# A minibinder against holo-[acyl-carrier-protein] synthase

The target is holo-[acyl-carrier-protein] synthase from Gemmataceae, an enzyme of the family that attaches phosphopantetheine to acyl carrier proteins. The site lies mainly on β-strands from the two ends of its chain, where nonpolar side chains alternate with threonines and a few charged residues.

Target sequence: MIVGIGTQVLECARVRKLIDRHGEAFLRRVYTDREIGRCNADPRTTEAFAAVWAAKDAVFRALGSPWRRGMDWTDVEIGAGNAVAVAGATADRMTAKGASRVMVTTAFCRAFATATGIALADRAG

Starting sequence of the 88-residue minibinder: EFKIYVTYNDDDDDDDGPDIVVIIYPKPKLDGASYIIVIIEIGDYVNVAIVAENASGDVYMINKVVHKDNYEKFLKAALEKLKKKIKQ

A model of the two together, with the target as the first chain:
């Protein structure tokens, strides 16, 4: 049962600017080491970073609130095939919402990346 | 029925990005499935995301960016594709 939905759109040029200006400081603030490695290996590197960041934000929104200062972007990790892992305080929010898992889908073009995330509850037994 | 509006923000000093329209079909019974369709208009492009949940709780998702002149055709074809998957 779907109990939450969130979307996000990010301009690839904005993500490119942040990477160019701040480099590793920006990347480590938003992404896990595994995400950085996967995105750097992608021939569409900037688009990959934008899609992952949009996916993380969509997951936060699906769990009830957009990311805000004080939350950790890395509580949400986007793996291969858009697998979603949730940890830390964000996992507590997931549990409080009654969600047992989160799914996300992404798309991008040269100009922007998009994501739609959903939070899913188990059926009552 | 209900509908969620989301405003797209694509820079750090301005909120005048393209309009985003999120359309949710609250549990439409198209061939025994419930659908959520998210439409996001971004300039000349449209992001179409479809989430389908069958009666067994299986979830199928499609997401693609298409030119605005083609989005209705894409949406129709994507729904037919999901309808086939749900019947399997």

All structures and outcomes here are computed predictions, untested by experiment. Each variant is made from, and compared with, the best binder so far, called the parent sequence.

## 1. p.Ala55Ile and p.Val59Ile

In the binder, the backbone of loop residue Ala55 hydrogen-bonds to target Arg123, while Val59, on strand 5, rests on target Met103 and Leu120. Relative to the parent sequence, the variant is predicted to bind better, and both substitutions are carried forward.

Ile55 has no lasting contact, but Ile59 additionally reaches target Ile2 and Ile118. Fuller coverage of this hydrophobic patch is the likely benefit, although neither substitution is tested alone.

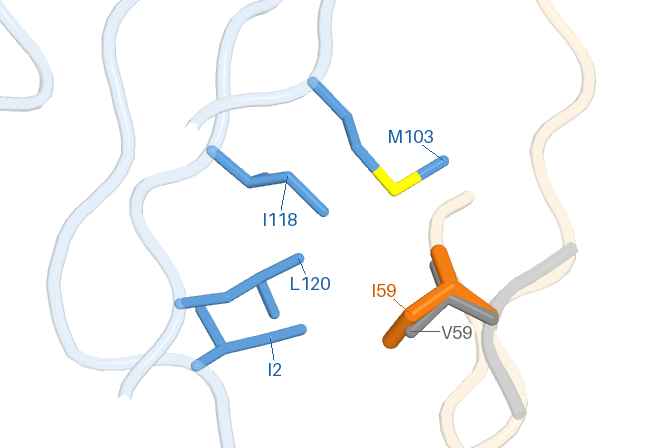
Binder p.Val59Ile beside target Ile2, Met103, Ile118 and Leu120, with the old side chain gray, the new one orange and target residues blue. Throughout, dashed lines are the polar contacts of just the one model drawn; the text follows the consensus of the predictions, so the two can differ.

## 2. p.Asp16Asn, p.Met61Arg and p.Lys64Leu

Binder Asp16 sits near the like-charged target Glu11, Met61 lies against target Met103 and Thr105, and Lys64 grazes target Ala107. Predicted affinity falls sharply, and the parent sequence stays.

No reliable binding arrangement emerges. Arg61 is a plausible culprit, since burying a charge on a largely nonpolar surface is costly.

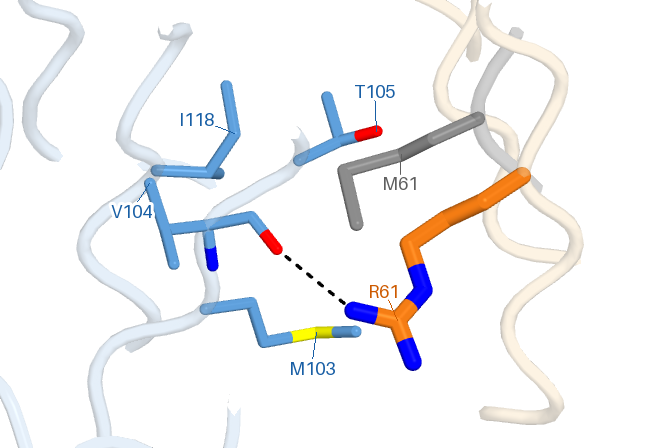
Binder p.Met61Arg with target Met103, Val104, Thr105 and Ile118.

## 3. p.Ile55Met and p.Asn63Met

Binder Ile55 has no steady partner, whereas Asn63, on strand 5, hydrogen-bonds to the backbone of target Thr105 and touches Thr106. The pair is predicted to reduce affinity greatly and is discarded.

The binder cannot be placed with confidence. Methionine cannot reproduce the amide's hydrogen bond, which may leave target backbone unsatisfied.

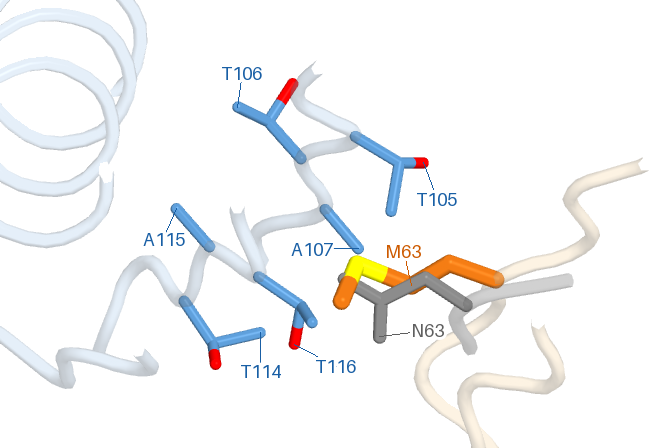
Binder p.Asn63Met near target Thr105, Thr106 and Ala107.

## 4. p.Val38Ser, p.Ile42Leu and p.Val65Ser

Binder Val38 contacts target Thr7, Ile42 contacts target Val9 and Phe112, and Val65 also meets Phe112. Carrying these substitutions, the binder forms a much weaker predicted interaction, so none is kept.

The modelled complex is too uncertain to assign contacts. The serines remove nonpolar surface, and all three changes sacrifice strand-favoring β-branched residues, so both packing and sheet stability may suffer.

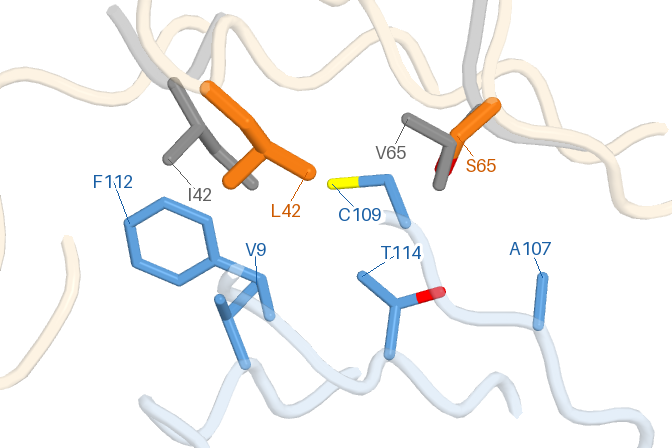
Binder p.Ile42Leu and p.Val65Ser around target Val9, Ala107 and Phe112.

## 5. p.Ile36Ala, p.Ile55Leu and p.Asn63Asp

Binder Ile36 covers target Ile2 and Ile5, Ile55 lacks a stable contact, and Asn63 bonds to the backbone of target Thr105. Following these changes, the binder is expected to bind far less tightly, and the parent sequence stands.

No dependable complex is obtained. Aspartate resembles asparagine in shape but is charged and cannot donate a hydrogen bond, while alanine probably leaves a gap. Either could explain the loss.

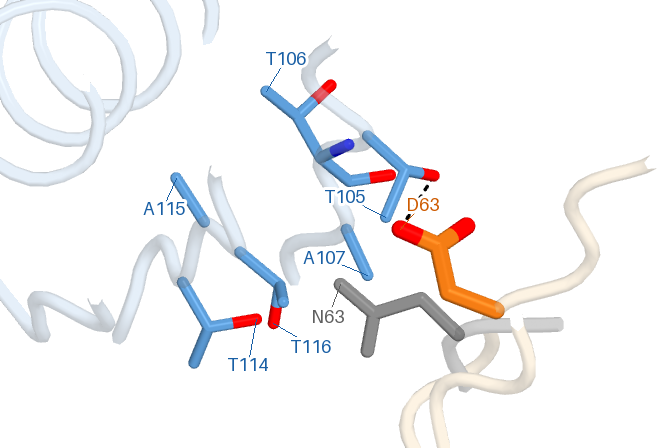
Binder p.Asn63Asp near target Thr105, Thr106 and Thr114.

## 6. p.Ile42Lys and p.Ile55Phe

Binder Ile42, on strand 3, leans on target Val9 and Phe112; Ile55 has no regular partner. The variant is predicted to bind about as well as the parent sequence and is not adopted.

Lys42 keeps both contacts and adds a salt bridge to target Glu11, while Phe55 only brushes target Arg123. Lysine's long aliphatic stem apparently stands in for isoleucine, with the ion pair bringing no evident net gain.

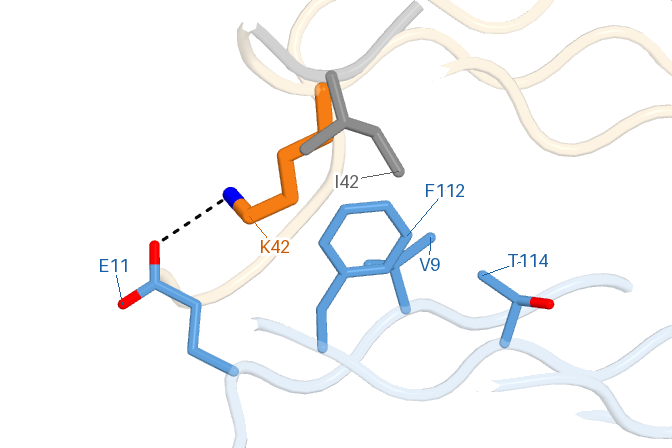
Binder p.Ile42Lys with target Val9, Glu11 and Phe112.

## 7. p.Glu53Arg and p.Val65Ile

Binder Glu53, on strand 4, hydrogen-bonds to the backbone of target Met1, and Val65, on strand 5, touches target Phe112. Computed affinity roughly matches that of the parent sequence, which is retained.

Ile65 extends to target Ala107 and Phe108, but Arg53 has no lasting contact, and some binder packing on target Ile2 and Ile5 disappears. A gain and a loss may be cancelling.

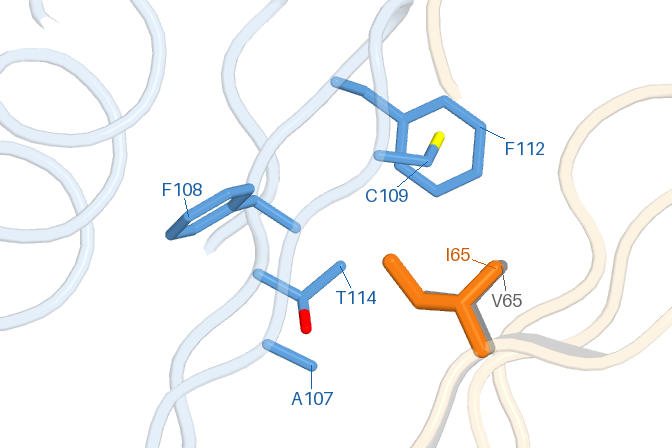
Binder p.Val65Ile with target Ala107, Phe108 and Phe112.

## 8. p.Asp12Tyr and p.Val65Ile

Binder Asp12 lies in a loop without a steady partner, and Val65 rests on target Phe112. The pair is predicted to enhance affinity, and this variant becomes the parent sequence.

Tyr12 settles on target Leu10, and Ile65 contacts target Ala107, Phe108, Phe112 and Thr114. Both plausibly bury more nonpolar surface, this time with binder Glu53 intact, but their shares cannot be separated.

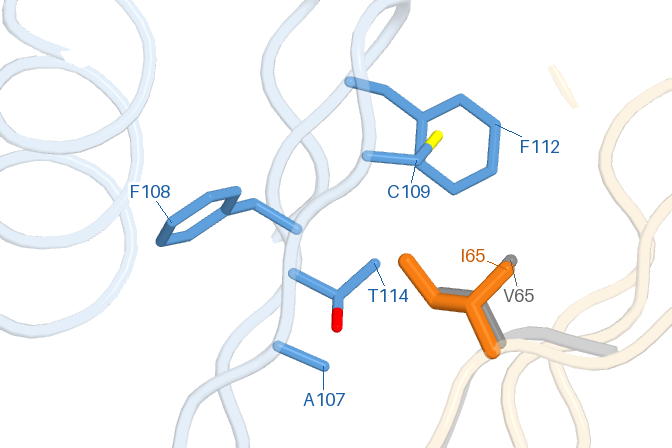
Binder p.Val65Ile among target Ala107, Phe108, Phe112 and Thr114.

## 9. p.Ile39Leu and p.Ala49Val

Binder Ile39 makes no consistent target contact, and Ala49, on strand 4, scarcely reaches target Thr116. The modelled interaction is about as strong as before, so the parent sequence is unchanged.

Val49 now sits against Thr116, Leu39 stays uninvolved, and binder Asn63 rearranges its hydrogen bonds to target Thr105 and Thr106. The added packing seems too modest to matter here.

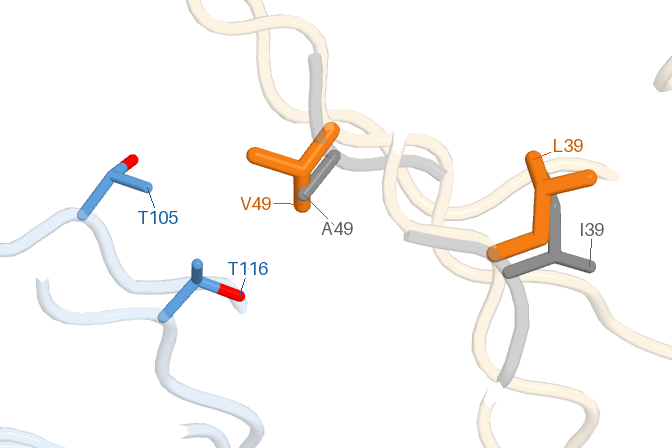
Binder p.Ala49Val and p.Ile39Leu, shown with target Thr105 and Thr116.

## 10. p.Tyr12Gln and p.Ile65Tyr

Binder Tyr12 lies on target Leu10, while Ile65 nestles among target Ala107, Phe108, Phe112 and Thr114. After these substitutions, the binder is expected to bind much less tightly, and both are dropped.

Gln12 merely skims target Val9. Tyr65 gains target Cys109 but loses Phe112, and binder Ile42 leaves Val9. The ring may be too bulky at position 65, though losing the tyrosine at 12 could also be responsible.

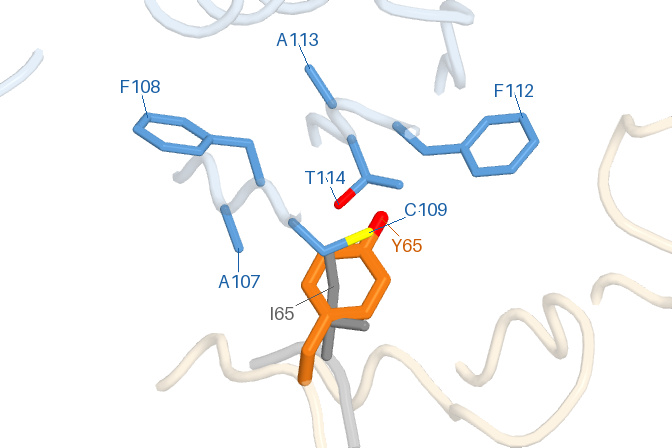
Binder p.Ile65Tyr with target Ala107, Phe108, Cys109, Phe112 and Thr114.

## 11. p.Ile39Leu and p.Met61Phe

Binder Ile39 has no steady partner, and Met61, on strand 5, covers target Met103 and Thr105. Relative to the parent sequence, predicted binding is about the same, and neither change is kept.

Leu39 remains uninvolved. Phe61 adds target Val104 and Ile118, but binder Asn63 loses its bond to the Thr105 backbone, perhaps offsetting the broader packing.

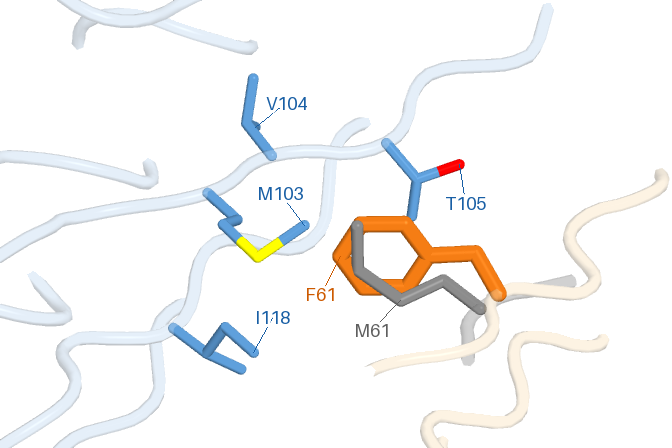
Binder p.Met61Phe against target Met103, Val104, Thr105 and Ile118.

## 12. p.Lys27Ile and p.Ala49Leu

Binder loop residue Lys27 makes no persistent contact, and Ala49 only just meets target Thr116. Predicted affinity is essentially level with that of the parent sequence, which remains in place.

Ile27 finds no partner, while Leu49 spans target Thr105 and Thr116. Binder Met61 loses target Met103 and Asn63 rearranges, suggesting that leucine gains contact at its neighbors' expense.

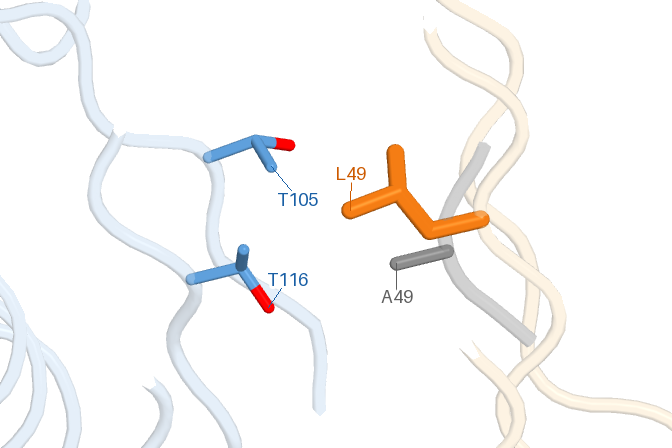
Binder p.Ala49Leu beside target Thr105 and Thr116.

## 13. p.Val22Met and p.Ile40Trp

Binder Val22, on strand 2, has no regular target contact; Ile40, on strand 3, rests on target Thr7 and Val9. The pair is predicted to preserve affinity and is not carried forward.

Met22 remains without a partner. Trp40 hydrogen-bonds to target Thr7 and touches Gln8 and Val9, and the binder shifts, bringing its Tyr12 to target Thr7 and Arg61. The large ring seems to be accommodated without net benefit.

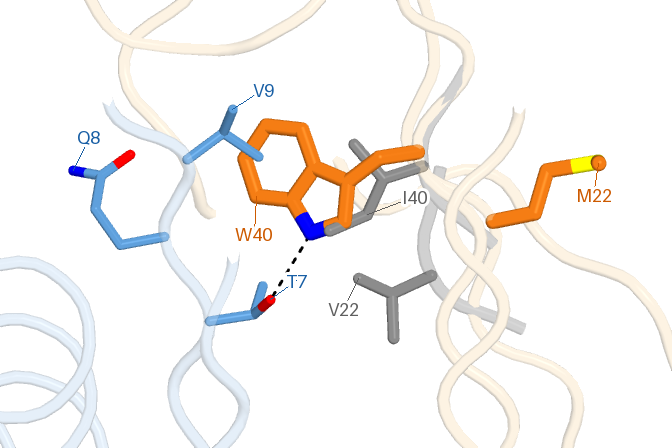
Binder p.Ile40Trp and p.Val22Met, shown with target Thr7, Gln8 and Val9.

## 14. p.Asp14Ser, p.Ala49Val and p.Met61Phe

Binder loop residue Asp14 has no steady partner, Ala49 grazes target Thr116, and Met61 contacts target Met103 and Thr105. With all three changes, the modelled interaction is stronger, giving a new parent sequence.

Val49 meets Thr116, and Phe61 covers target Met103, Val104, Thr105 and Ile118. The binder shifts, shedding some packing on target Ile2, Ile5 and Val9, while its Tyr12 hydrogen-bonds to target Thr7 and contacts Gln8 and Arg61. Val49 and Phe61 gave no gain in variants 9 and 11, so they may work together. Alternatively, Ser14, though making no lasting contact, may help by removing charge from an acidic loop.

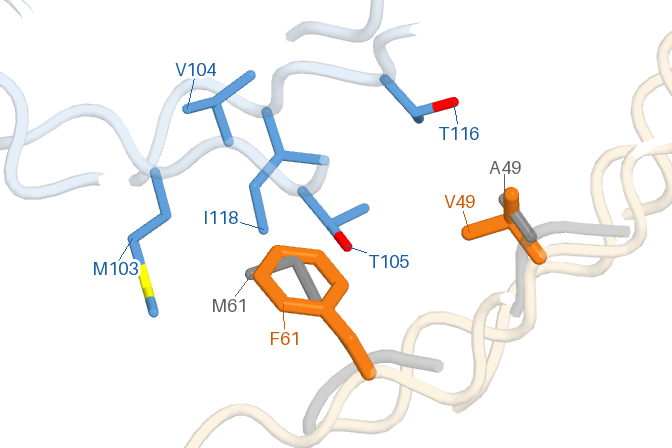
Binder p.Met61Phe and p.Ala49Val over target Met103, Val104, Thr105, Thr116 and Ile118.

## 15. p.Pro18Val, p.Val21Phe and p.Gly57Asp

Binder Pro18 lies on target Val9, Val21 brushes target Thr7, and the Gly57 backbone hydrogen-bonds to target Arg101. The altered binder is expected to bind less tightly and is set aside.

Asp57 keeps the backbone bond and adds a salt bridge to target Arg123. However, Val18 hardly reaches Val9, Phe21 has no steady contact, and binder Tyr12 loses its bond to Thr7. Disturbing the loop probably costs more than the ion pair returns.

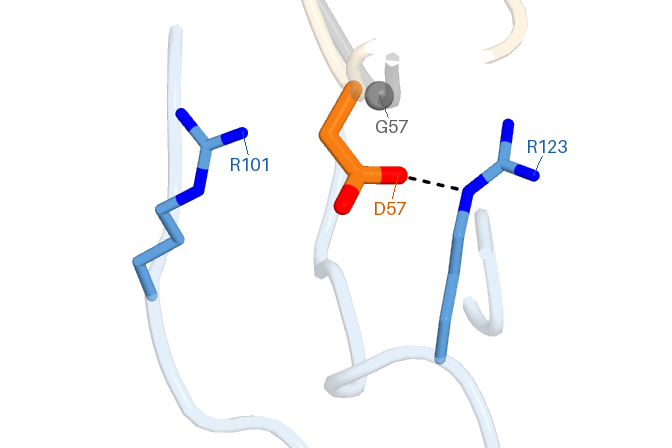
Binder p.Gly57Asp with target Arg101 and Arg123.

## 16. p.Asp10Val and p.Tyr71Leu

Neither binder Asp10, in a loop, nor Tyr71, in the helix, consistently touches the target. The variant is predicted to bind worse than the parent sequence, which is kept.

The new residues make no steady contacts either, and binder Asp16 slips off target Leu10. The contacts do not adequately explain this result; an effect on the binder's own structure is possible.

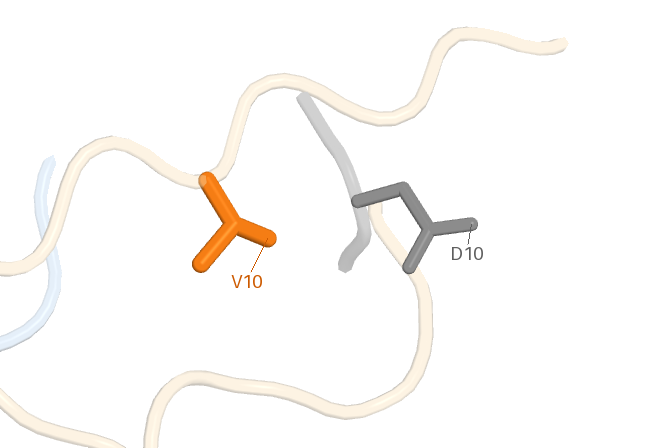
Binder p.Asp10Val, with the old binder overlaid on the new pose and no target residue close enough to draw.

## 17. p.Val51Lys and p.Glu53Leu

On binder strand 4, Val51 presses on target Ile118, while Glu53 bonds to the backbone of target Met1 and forms a salt bridge with Arg123. Computed affinity decreases steeply, and the variant is rejected.

No trustworthy placement is found. Because position 53 lost its contacts in variant 7 without an overall penalty, a lysine charge facing Ile118 is the likelier cause, though it is not isolated.

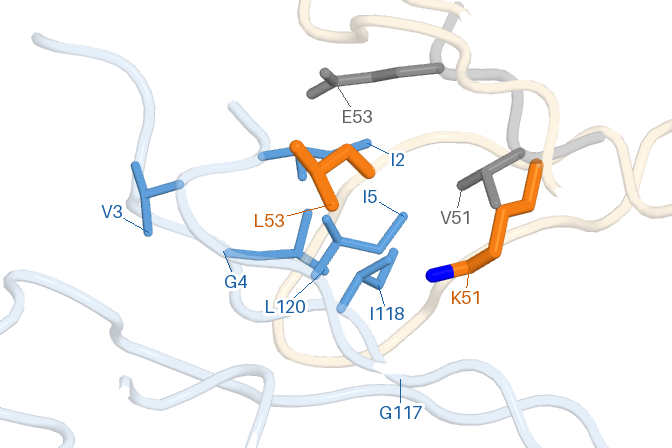
Binder p.Val51Lys and p.Glu53Leu, overlaid on the earlier design's pose, near target Ile2, Ile5, Ile118 and Leu120.

## 18. p.Ile40Pro and p.Ser56Lys

Binder Ile40 rests on target Thr7, and loop residue Ser56 has no stable partner. The pair is predicted to reduce affinity severely, leaving the parent sequence in place.

Pro40 only skims target Thr7 and Val9, and Lys56 makes no lasting contact. The binder moves, and its Tyr12 loses target Thr7, Gln8 and Arg61. Since tryptophan was tolerated at 40, proline's missing backbone NH and constrained geometry probably matter more than size, distorting strand 3.

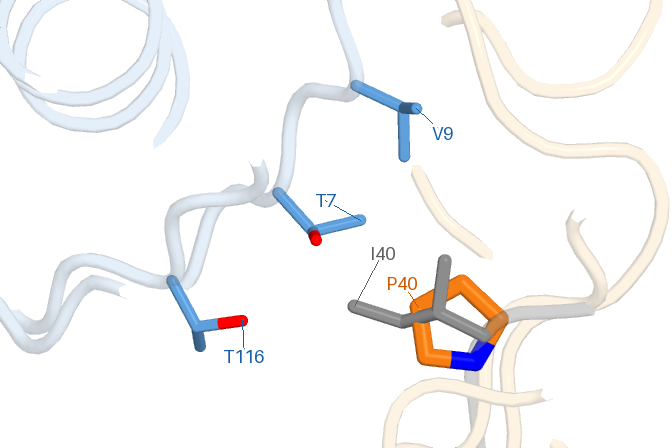
Binder p.Ile40Pro near target Thr7, Val9 and Thr116.

## 19. p.Val38Ile and p.Asn47Leu

Binder Val38 lightly touches target Ile5, Thr7 and Thr116, while Asn47, on strand 4, hydrogen-bonds to target Thr114. The variant forms a far weaker predicted interaction and is not retained.

Ile38 still makes only glancing contacts, and Leu47 touches Thr114 without the hydrogen bond. The binder shifts, its Phe2 meeting target Ile2, Val3 and Ile5 while its Tyr12 loses its partners. Asn47 may help hold the two surfaces in register.

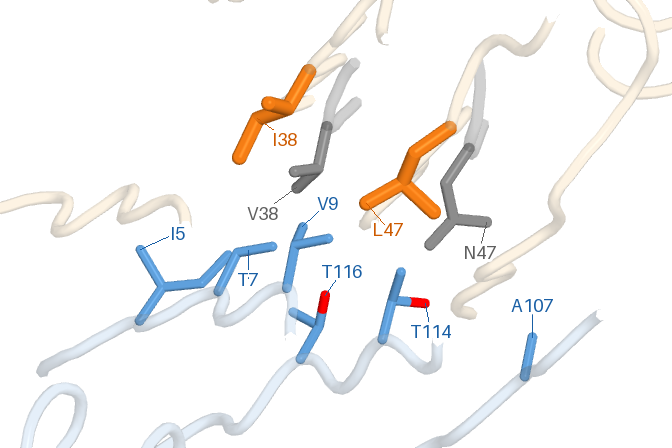
Binder p.Asn47Leu and p.Val38Ile with target Ile5, Thr7, Thr114 and Thr116.

## What the predictions favor

The best design is variant 14, with a confidently modelled interface and far better predicted binding than the starting sequence. It carries p.Asp12Tyr, p.Asp14Ser, p.Ala49Val, p.Ala55Ile, p.Val59Ile, p.Met61Phe and p.Val65Ile.

Final sequence: EFKIYVTYNDDYDSDDGPDIVVIIYPKPKLDGASYIIVIIEIGDYVNVVIVAENISGDIYFINKIVHKDNYEKFLKAALEKLKKKIKQ

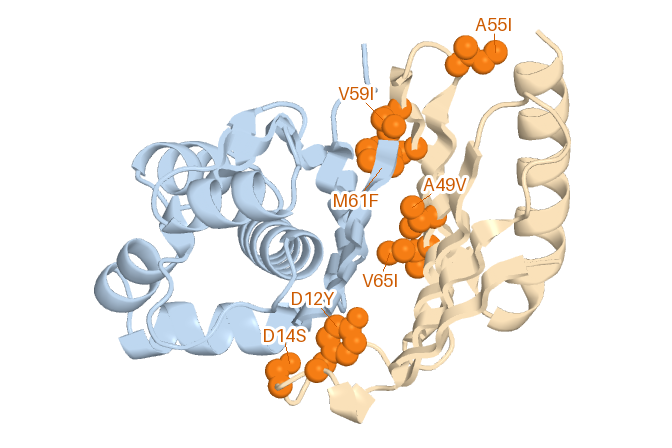
The whole final complex, with the target pale blue, the binder pale orange and side chains that differ from the start as orange spheres.

The predictions favor a binder sheet that lays hydrophobic side chains across the target's strands. Binder Val51, Ile59 and Phe61 cover the patch around target Met103, Ile118 and Leu120, flanked by Ile36 on target Ile2 and Val49 on target Thr116. Binder Ile42 and Ile65 enclose target Phe112, with a medium-sized aliphatic residue preferred at 65.

The target's threonines appear to want neutral hydrogen-bonding partners: binder Asn47 for Thr114, Asn63 for Thr105 and Thr106, and Tyr12 for Thr7. At the edge, binder Glu53 pairs with target Arg123, although variants that add salt bridges bring no predicted gain.

Because substitutions always come in groups, the cautions are inferences. The predictions argue against charges at binder positions 51, 61 and 63, replacing either interface asparagine, shrinking the nonpolar residues at 36, 38 and 65, tyrosine at 65, and proline within strand 3.